Designing a minibinder against a Bursaphelenchus AD domain-containing protein

A leucine on one of the target's strands sits in the middle of this binding site, with loops and helices around it. The target is an AD domain-containing protein from Bursaphelenchus, possibly just one domain of it, and the binder is a 63-residue miniprotein. Every structure and binding effect described here is inferred by computation, and none is measured.

Target sequence: MDINTADIHDLYQLQDQPVRVEVHKATNGQDVYGNVYTVDPDTRNLVVAQFTEAEKESPSSLTLIPAYSIKSVHKLSKNVQISTVSHGSEDLIEKIDDMLNKTGEVSSQVIEERKQKLIDHMKSTKVPFEEVEGGLKVGAVVIEPPYTKDNLVSENMVAIARIQKLLAVVLV

Starting binder: SLEEAEKKVLEYIESGIIKIVFDKDGEGPTEEEALRMIYFVFEPSGNEELREAVEYYLEENFN

That leucine is the target's L64. The binder's first strand pairs with the target backbone at L62 and L64, its second helix lies across L64, and its first helix reaches toward the target's L100. Each round makes mutations in the parent, the best binder so far, and is compared with it.

1. What do E27R and F42E do together? The prediction leaves them level with the parent, which stays. Binder position 27 has no steady contact either way. The binder's F42 rests against the target's L100, which glutamate only grazes. Binder N47 gains a hydrogen bond to the L100 backbone, perhaps offsetting this and the contacts lost by binder V41 and P44.

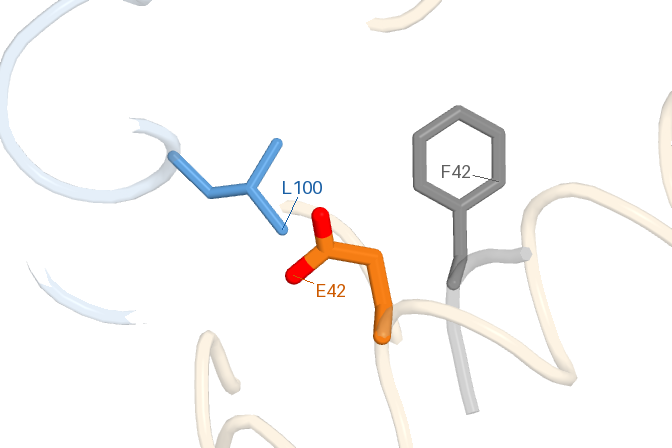
F42E beside the target's L100, with the old side chain gray, the new one orange and target residues blue. Only one of the repeated predictions is pictured each time, with dashes for its possible hydrogen bonds; the text counts only contacts that most of the models share.

2. How do I17N and F40N fare? They come out behind in the prediction. Binder position 17 keeps its backbone bond to the target's L62 but trades contact with M99 for T103. At binder position 40, a ring lying across the target's T38, V39 and D40 gives way to a hydrogen bond with D40. Lost nonpolar cover at either position could explain the drop.

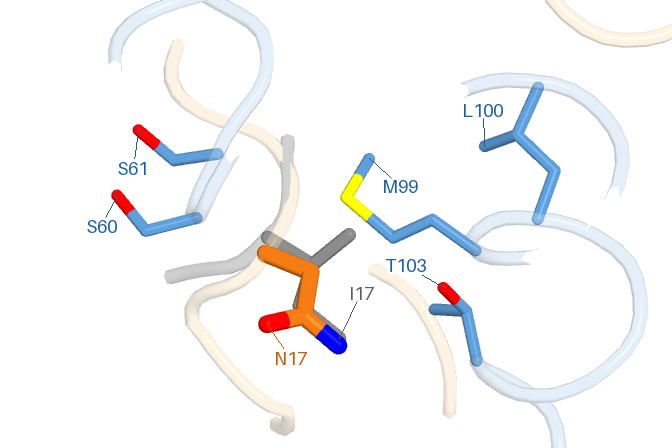
I17N with the target's S60, S61, M99, L100 and T103.

3. What about I38R alone? It falls far behind, with no reliable binding mode predicted. The binder's I38, on the second helix, only brushes the target's L64, so lost contact explains little. A long, charged side chain may fit poorly beside that leucine or upset the binder's own core.

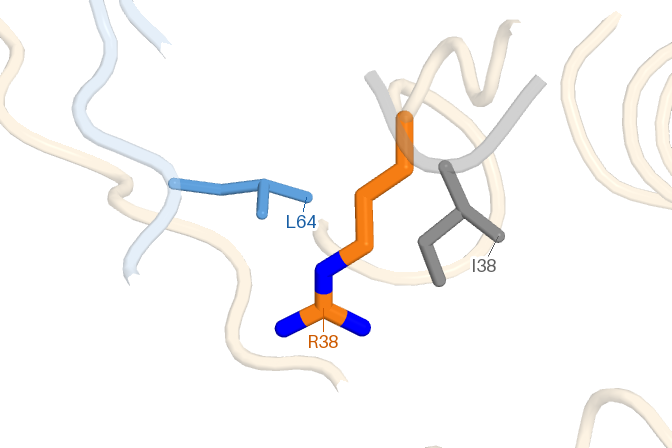
I38R near the target's L64, with the variant laid onto the earlier design's pose.

4. Where do K19Y, I20L, M37Y and I38W lead? This variant also lands far behind, and its placement is uncertain. In the parent, binder K19 pairs with the target strand, while I20 and M37 both press on the target's L64. Adding large rings may crowd this region, though no single mutation can be blamed.

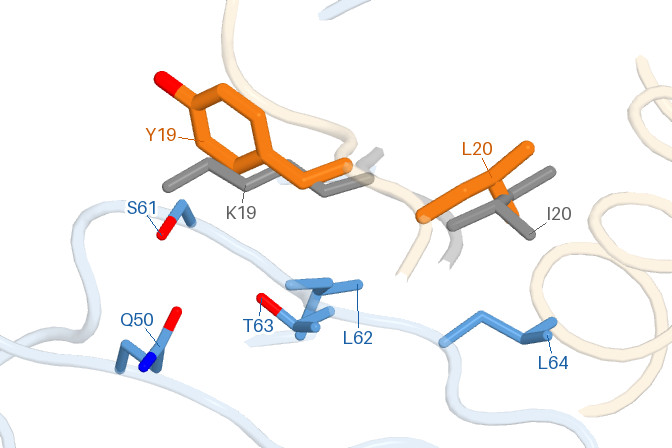
K19Y and I20L with the target's Q50, S61, L62, T63 and L64.

5. What happens with I20D and E33D? The prediction puts them far behind and cannot settle on a complex. Aspartate at binder position 20 would put a charge where isoleucine covers the target's L64, a likely cost. Shortening binder E33 could also break its hydrogen bond to the target's Y68.

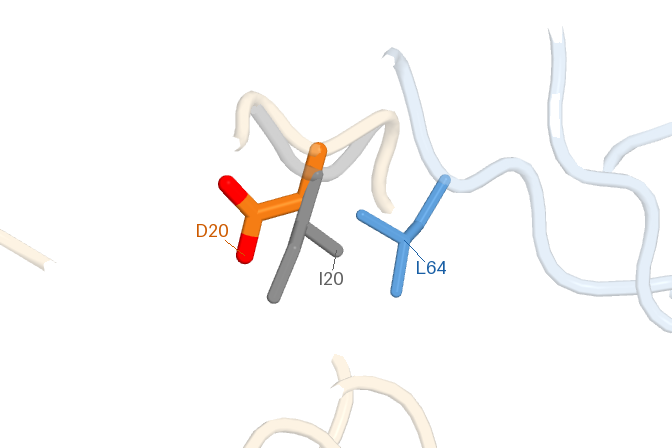
I20D beside the target's L64.

6. Do F22P and E33M shift anything? They come out about even, and neither is kept. In a binder loop, F22 merely skims the target's T27, whereas P22 makes a backbone hydrogen bond to S69. Binder M33 leans on the target's Y68 instead of hydrogen bonding to it, so that bond appears replaceable.

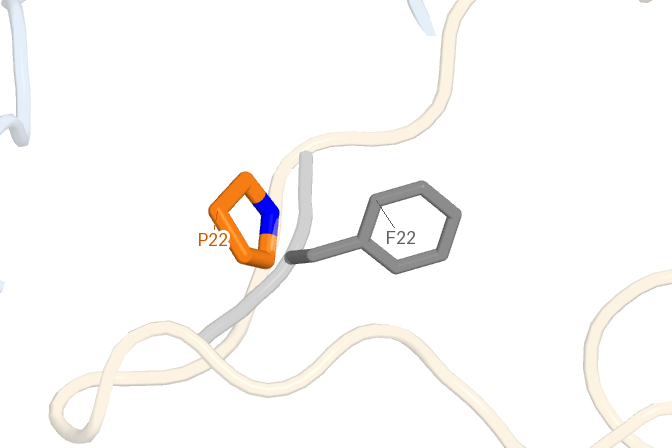
F22P, with no target residue close enough to be drawn.

7. How do K8R and S45L compare? They come out ahead in the prediction and become the new parent. Serine at binder loop position 45 contacts the target's D97, and leucine reaches I93 as well, plausibly covering more nonpolar helix surface. Binder R8 lightly touches the target's L100, as lysine does, and also N101. The credit belongs to the pair.

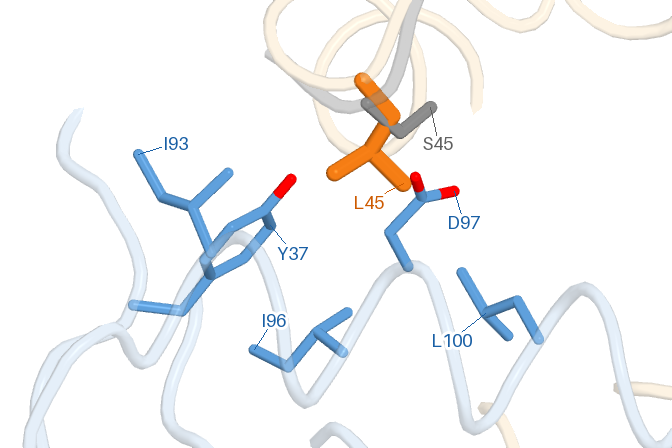
S45L with the target's Y37, I93, I96, D97 and L100.

8. What comes of E4F, P29L, M37F and L45D? The set trails the parent in the prediction. Binder position 4 remains without steady contact, 29 still meets the target's P66, and F37 adds the target's I65 to methionine's contacts. The likeliest culprit is binder D45, which gives up the target's I93 and sets a negative charge near D97.

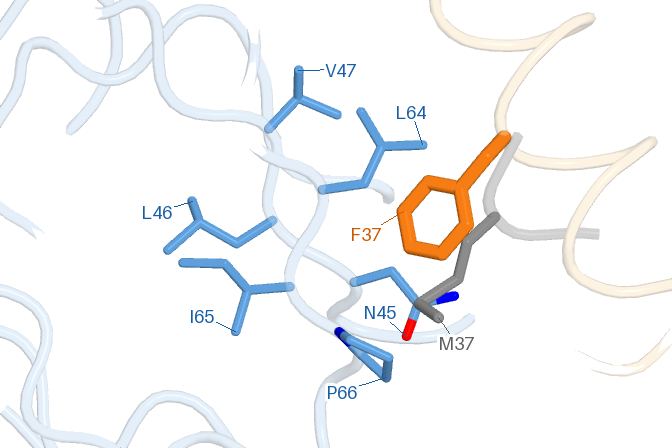
M37F with the target's N45, L46, V47, L64, I65 and P66.

9. And K19E with E33P? These finish behind in the prediction. Binder E19 retains the backbone bonds to the target's L62 and L64, while position 33 loses only a faint touch with Y68. The contacts say little here, though the charge reversal or a proline straining the second helix could be responsible.

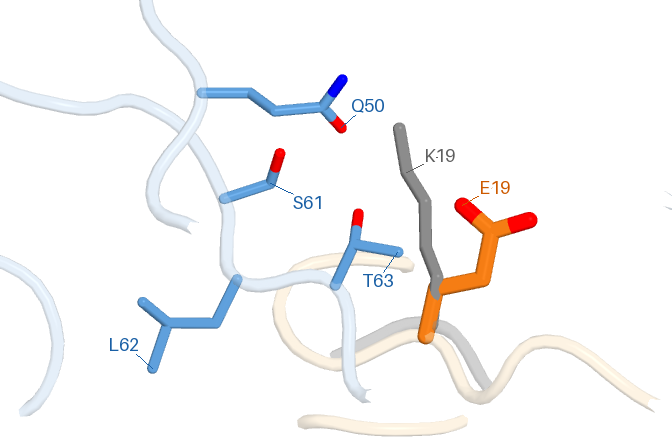
K19E with the target's Q50, S61, L62 and T63.

10. What do E11S and F40M bring? The prediction moves them ahead, and both carry forward. Binder M40 keeps phenylalanine's contacts with the target's T38, V39 and D40, leaves P41, and reaches N45 and V47. A flexible chain may follow this strand surface better than a rigid ring. However, binder position 11 also loses a glancing contact with the target's S107, and binder K19 and P44 gain contacts with S61 and I93, so the cause is not isolated.

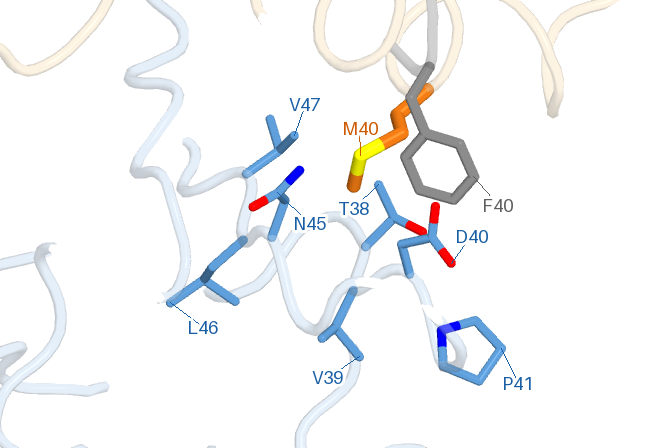
F40M with the target's T38, V39, D40, P41, N45, L46 and V47.

11. Do R51K and L58I matter? The predicted result is a tie, so the parent stands. Both are conservative swaps on the binder's third helix, without steady target contact before or after. Elsewhere, binder F22 and K24 pick up the target's N28, while V41 loses V47.

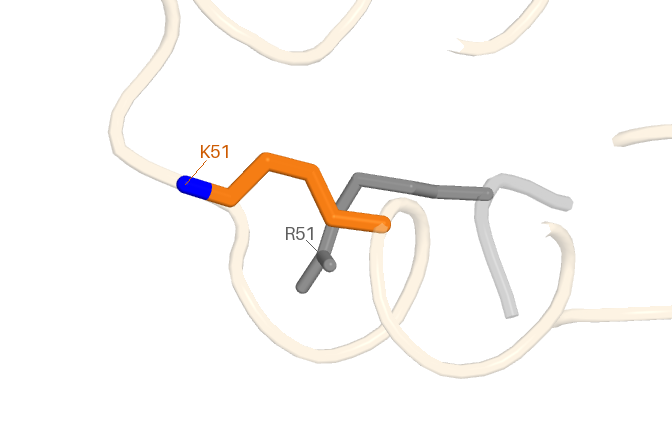
R51K, with no target residue near enough to be shown.

12. What does I17V do by itself? It draws level in the prediction and is not adopted. The smaller side chain preserves the binder's backbone bond to the target's L62 and adds contact with T103, to no evident benefit.

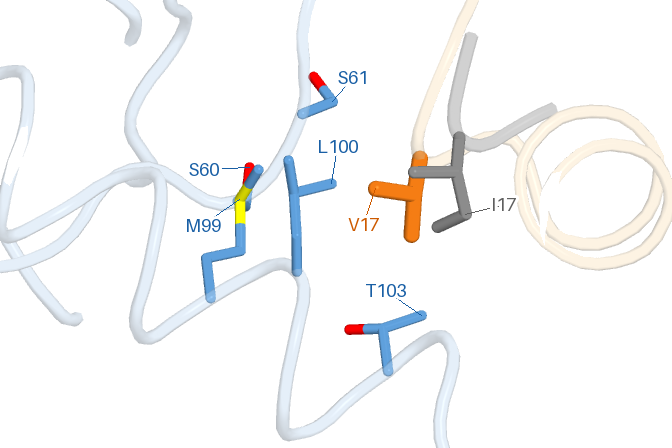
I17V with the target's S60, S61, M99, L100 and T103.

13. What if I17V joins V21Q, F22P and M37L? This combination comes out ahead in the prediction and takes over as parent. Binder Q21 keeps valine's contacts with the target's L64 backbone and I65, and extends to V23. Binder P22 bonds to the target's S69, V17 meets M99 and T103, and L37 retains N45, L64 and P66. Binder K24 also gains a backbone bond to the target's A26. Since I17V and F22P appeared in earlier ties, the gain may come from the other mutations or from the combination.

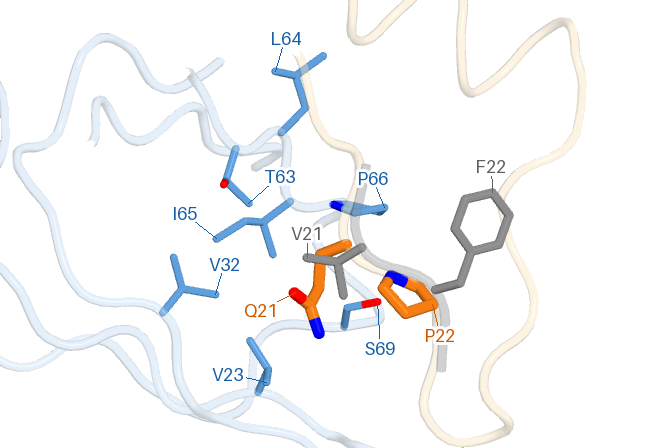
V21Q and F22P with the target's V23, V32, T63, L64, I65, P66 and S69, the old binder laid onto the new pose.

14. How does E6M fare? It pulls ahead in the prediction and is carried forward. Neither residue at this position on the binder's first helix has steady target contact, so the interface does not explain the gain. An effect on the binder's fold or charge is possible.

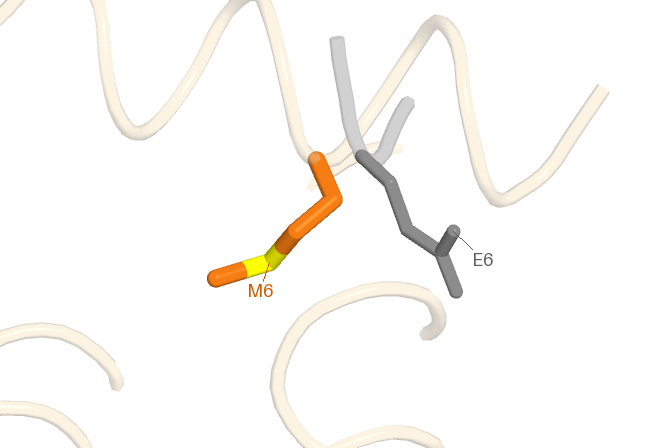
E6M, with no target residue within drawing range.

15. What follows from P29V and L45Y? The prediction places them behind the parent. Binder position 29 stays at the fringe, near the target's P66 and Y68. Binder Y45 only grazes the target's I93 and D97, where leucine sits snugly, suggesting that the ring suits this spot less well.

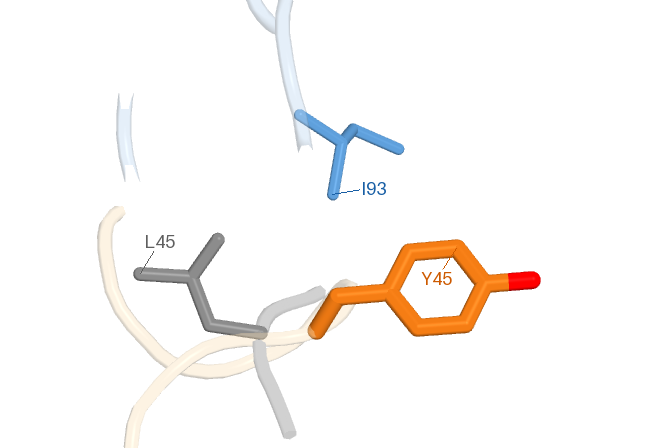
L45Y near the target's I93, with the old binder laid onto the new pose.

16. Where do Q21I, E33Y, I38L and L45I land? They come out even in the prediction, leaving the parent in place. Binder I21 trades the target's V23 for V32 and T63. Binder Y33 hydrogen bonds to the target's N45 and rests on P66 and Y68, yet the richer contacts bring no net gain. The swaps between leucine and isoleucine preserve the contacts at binder positions 38 and 45.

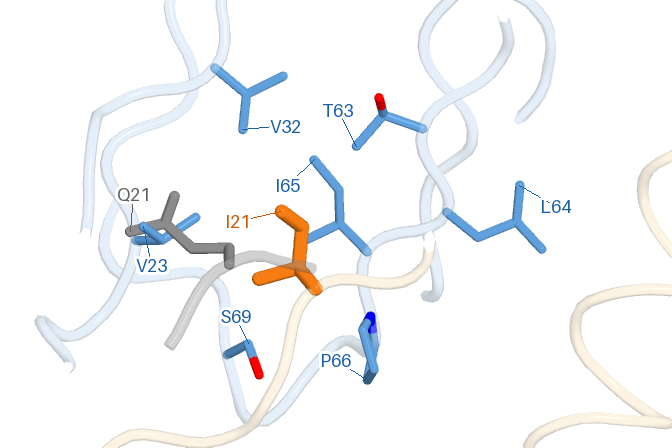
Q21I with the target's V23, V32, T63, L64, I65, P66 and S69.

17. What about I38Q with L45K? They end up far behind in the prediction. Neither new side chain holds a steady target contact, and binder K19, E33 and P44 lose the target's Q50, Y68 and I93, respectively. Lysine finds no lasting partner in the target's acidic D97, and a polar residue at binder position 38 may again be disruptive.

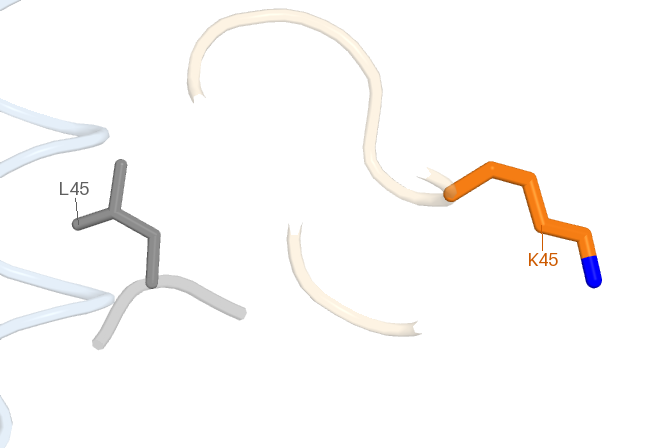
L45K, with the old binder laid onto the new pose and no target residue close enough to draw.

The best design is the one from round 14, carrying E6M, K8R, E11S, I17V, V21Q, F22P, M37L, F40M and S45L. It comes out far ahead of the start in the prediction, with a confidently modelled interface.

Final binder: SLEEAMKRVLSYIESGVIKIQPDKDGEGPTEEEALRLIYMVFEPLGNEELREAVEYYLEENFN

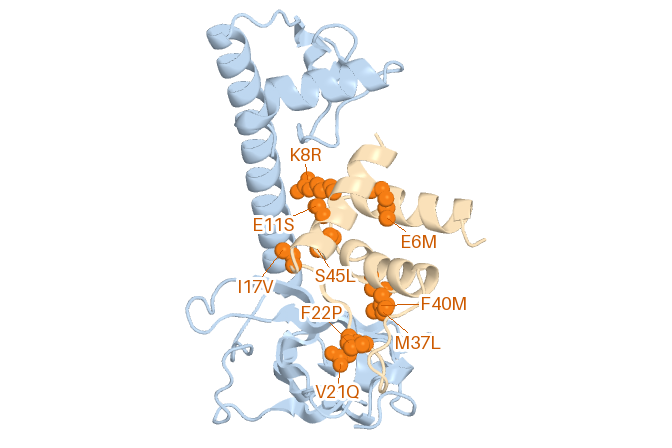
The final complex, with the target pale blue, the binder pale orange and side chains that differ from the start as orange spheres.

So what does this target want? The predictions favor backbone pairing from binder positions 17, 19 and 21 to the target's L62 and L64, with nonpolar side chains at 18, 20, 37 and 41 covering L64. Binder K19 adds hydrogen bonds to the target's Q50 and S61, and R8 and Y12 bond to its L100 backbone. Methionine at binder position 40 suits the target's strand surface around T38 to D40, and leucine or isoleucine at 45 suits I93 and D97. Positions 21 and 33 appear to accept both polar and nonpolar residues.

The predictions also favor keeping isoleucine or leucine at binder position 38, despite its slight contact, and avoiding arginine there. Other changes to avoid are less certain because they come in groups: glutamine or tryptophan at 38, aspartate at 20, asparagine at 17 or 40, glutamate at 19, proline or aspartate at 33, and a charge or tyrosine at 45.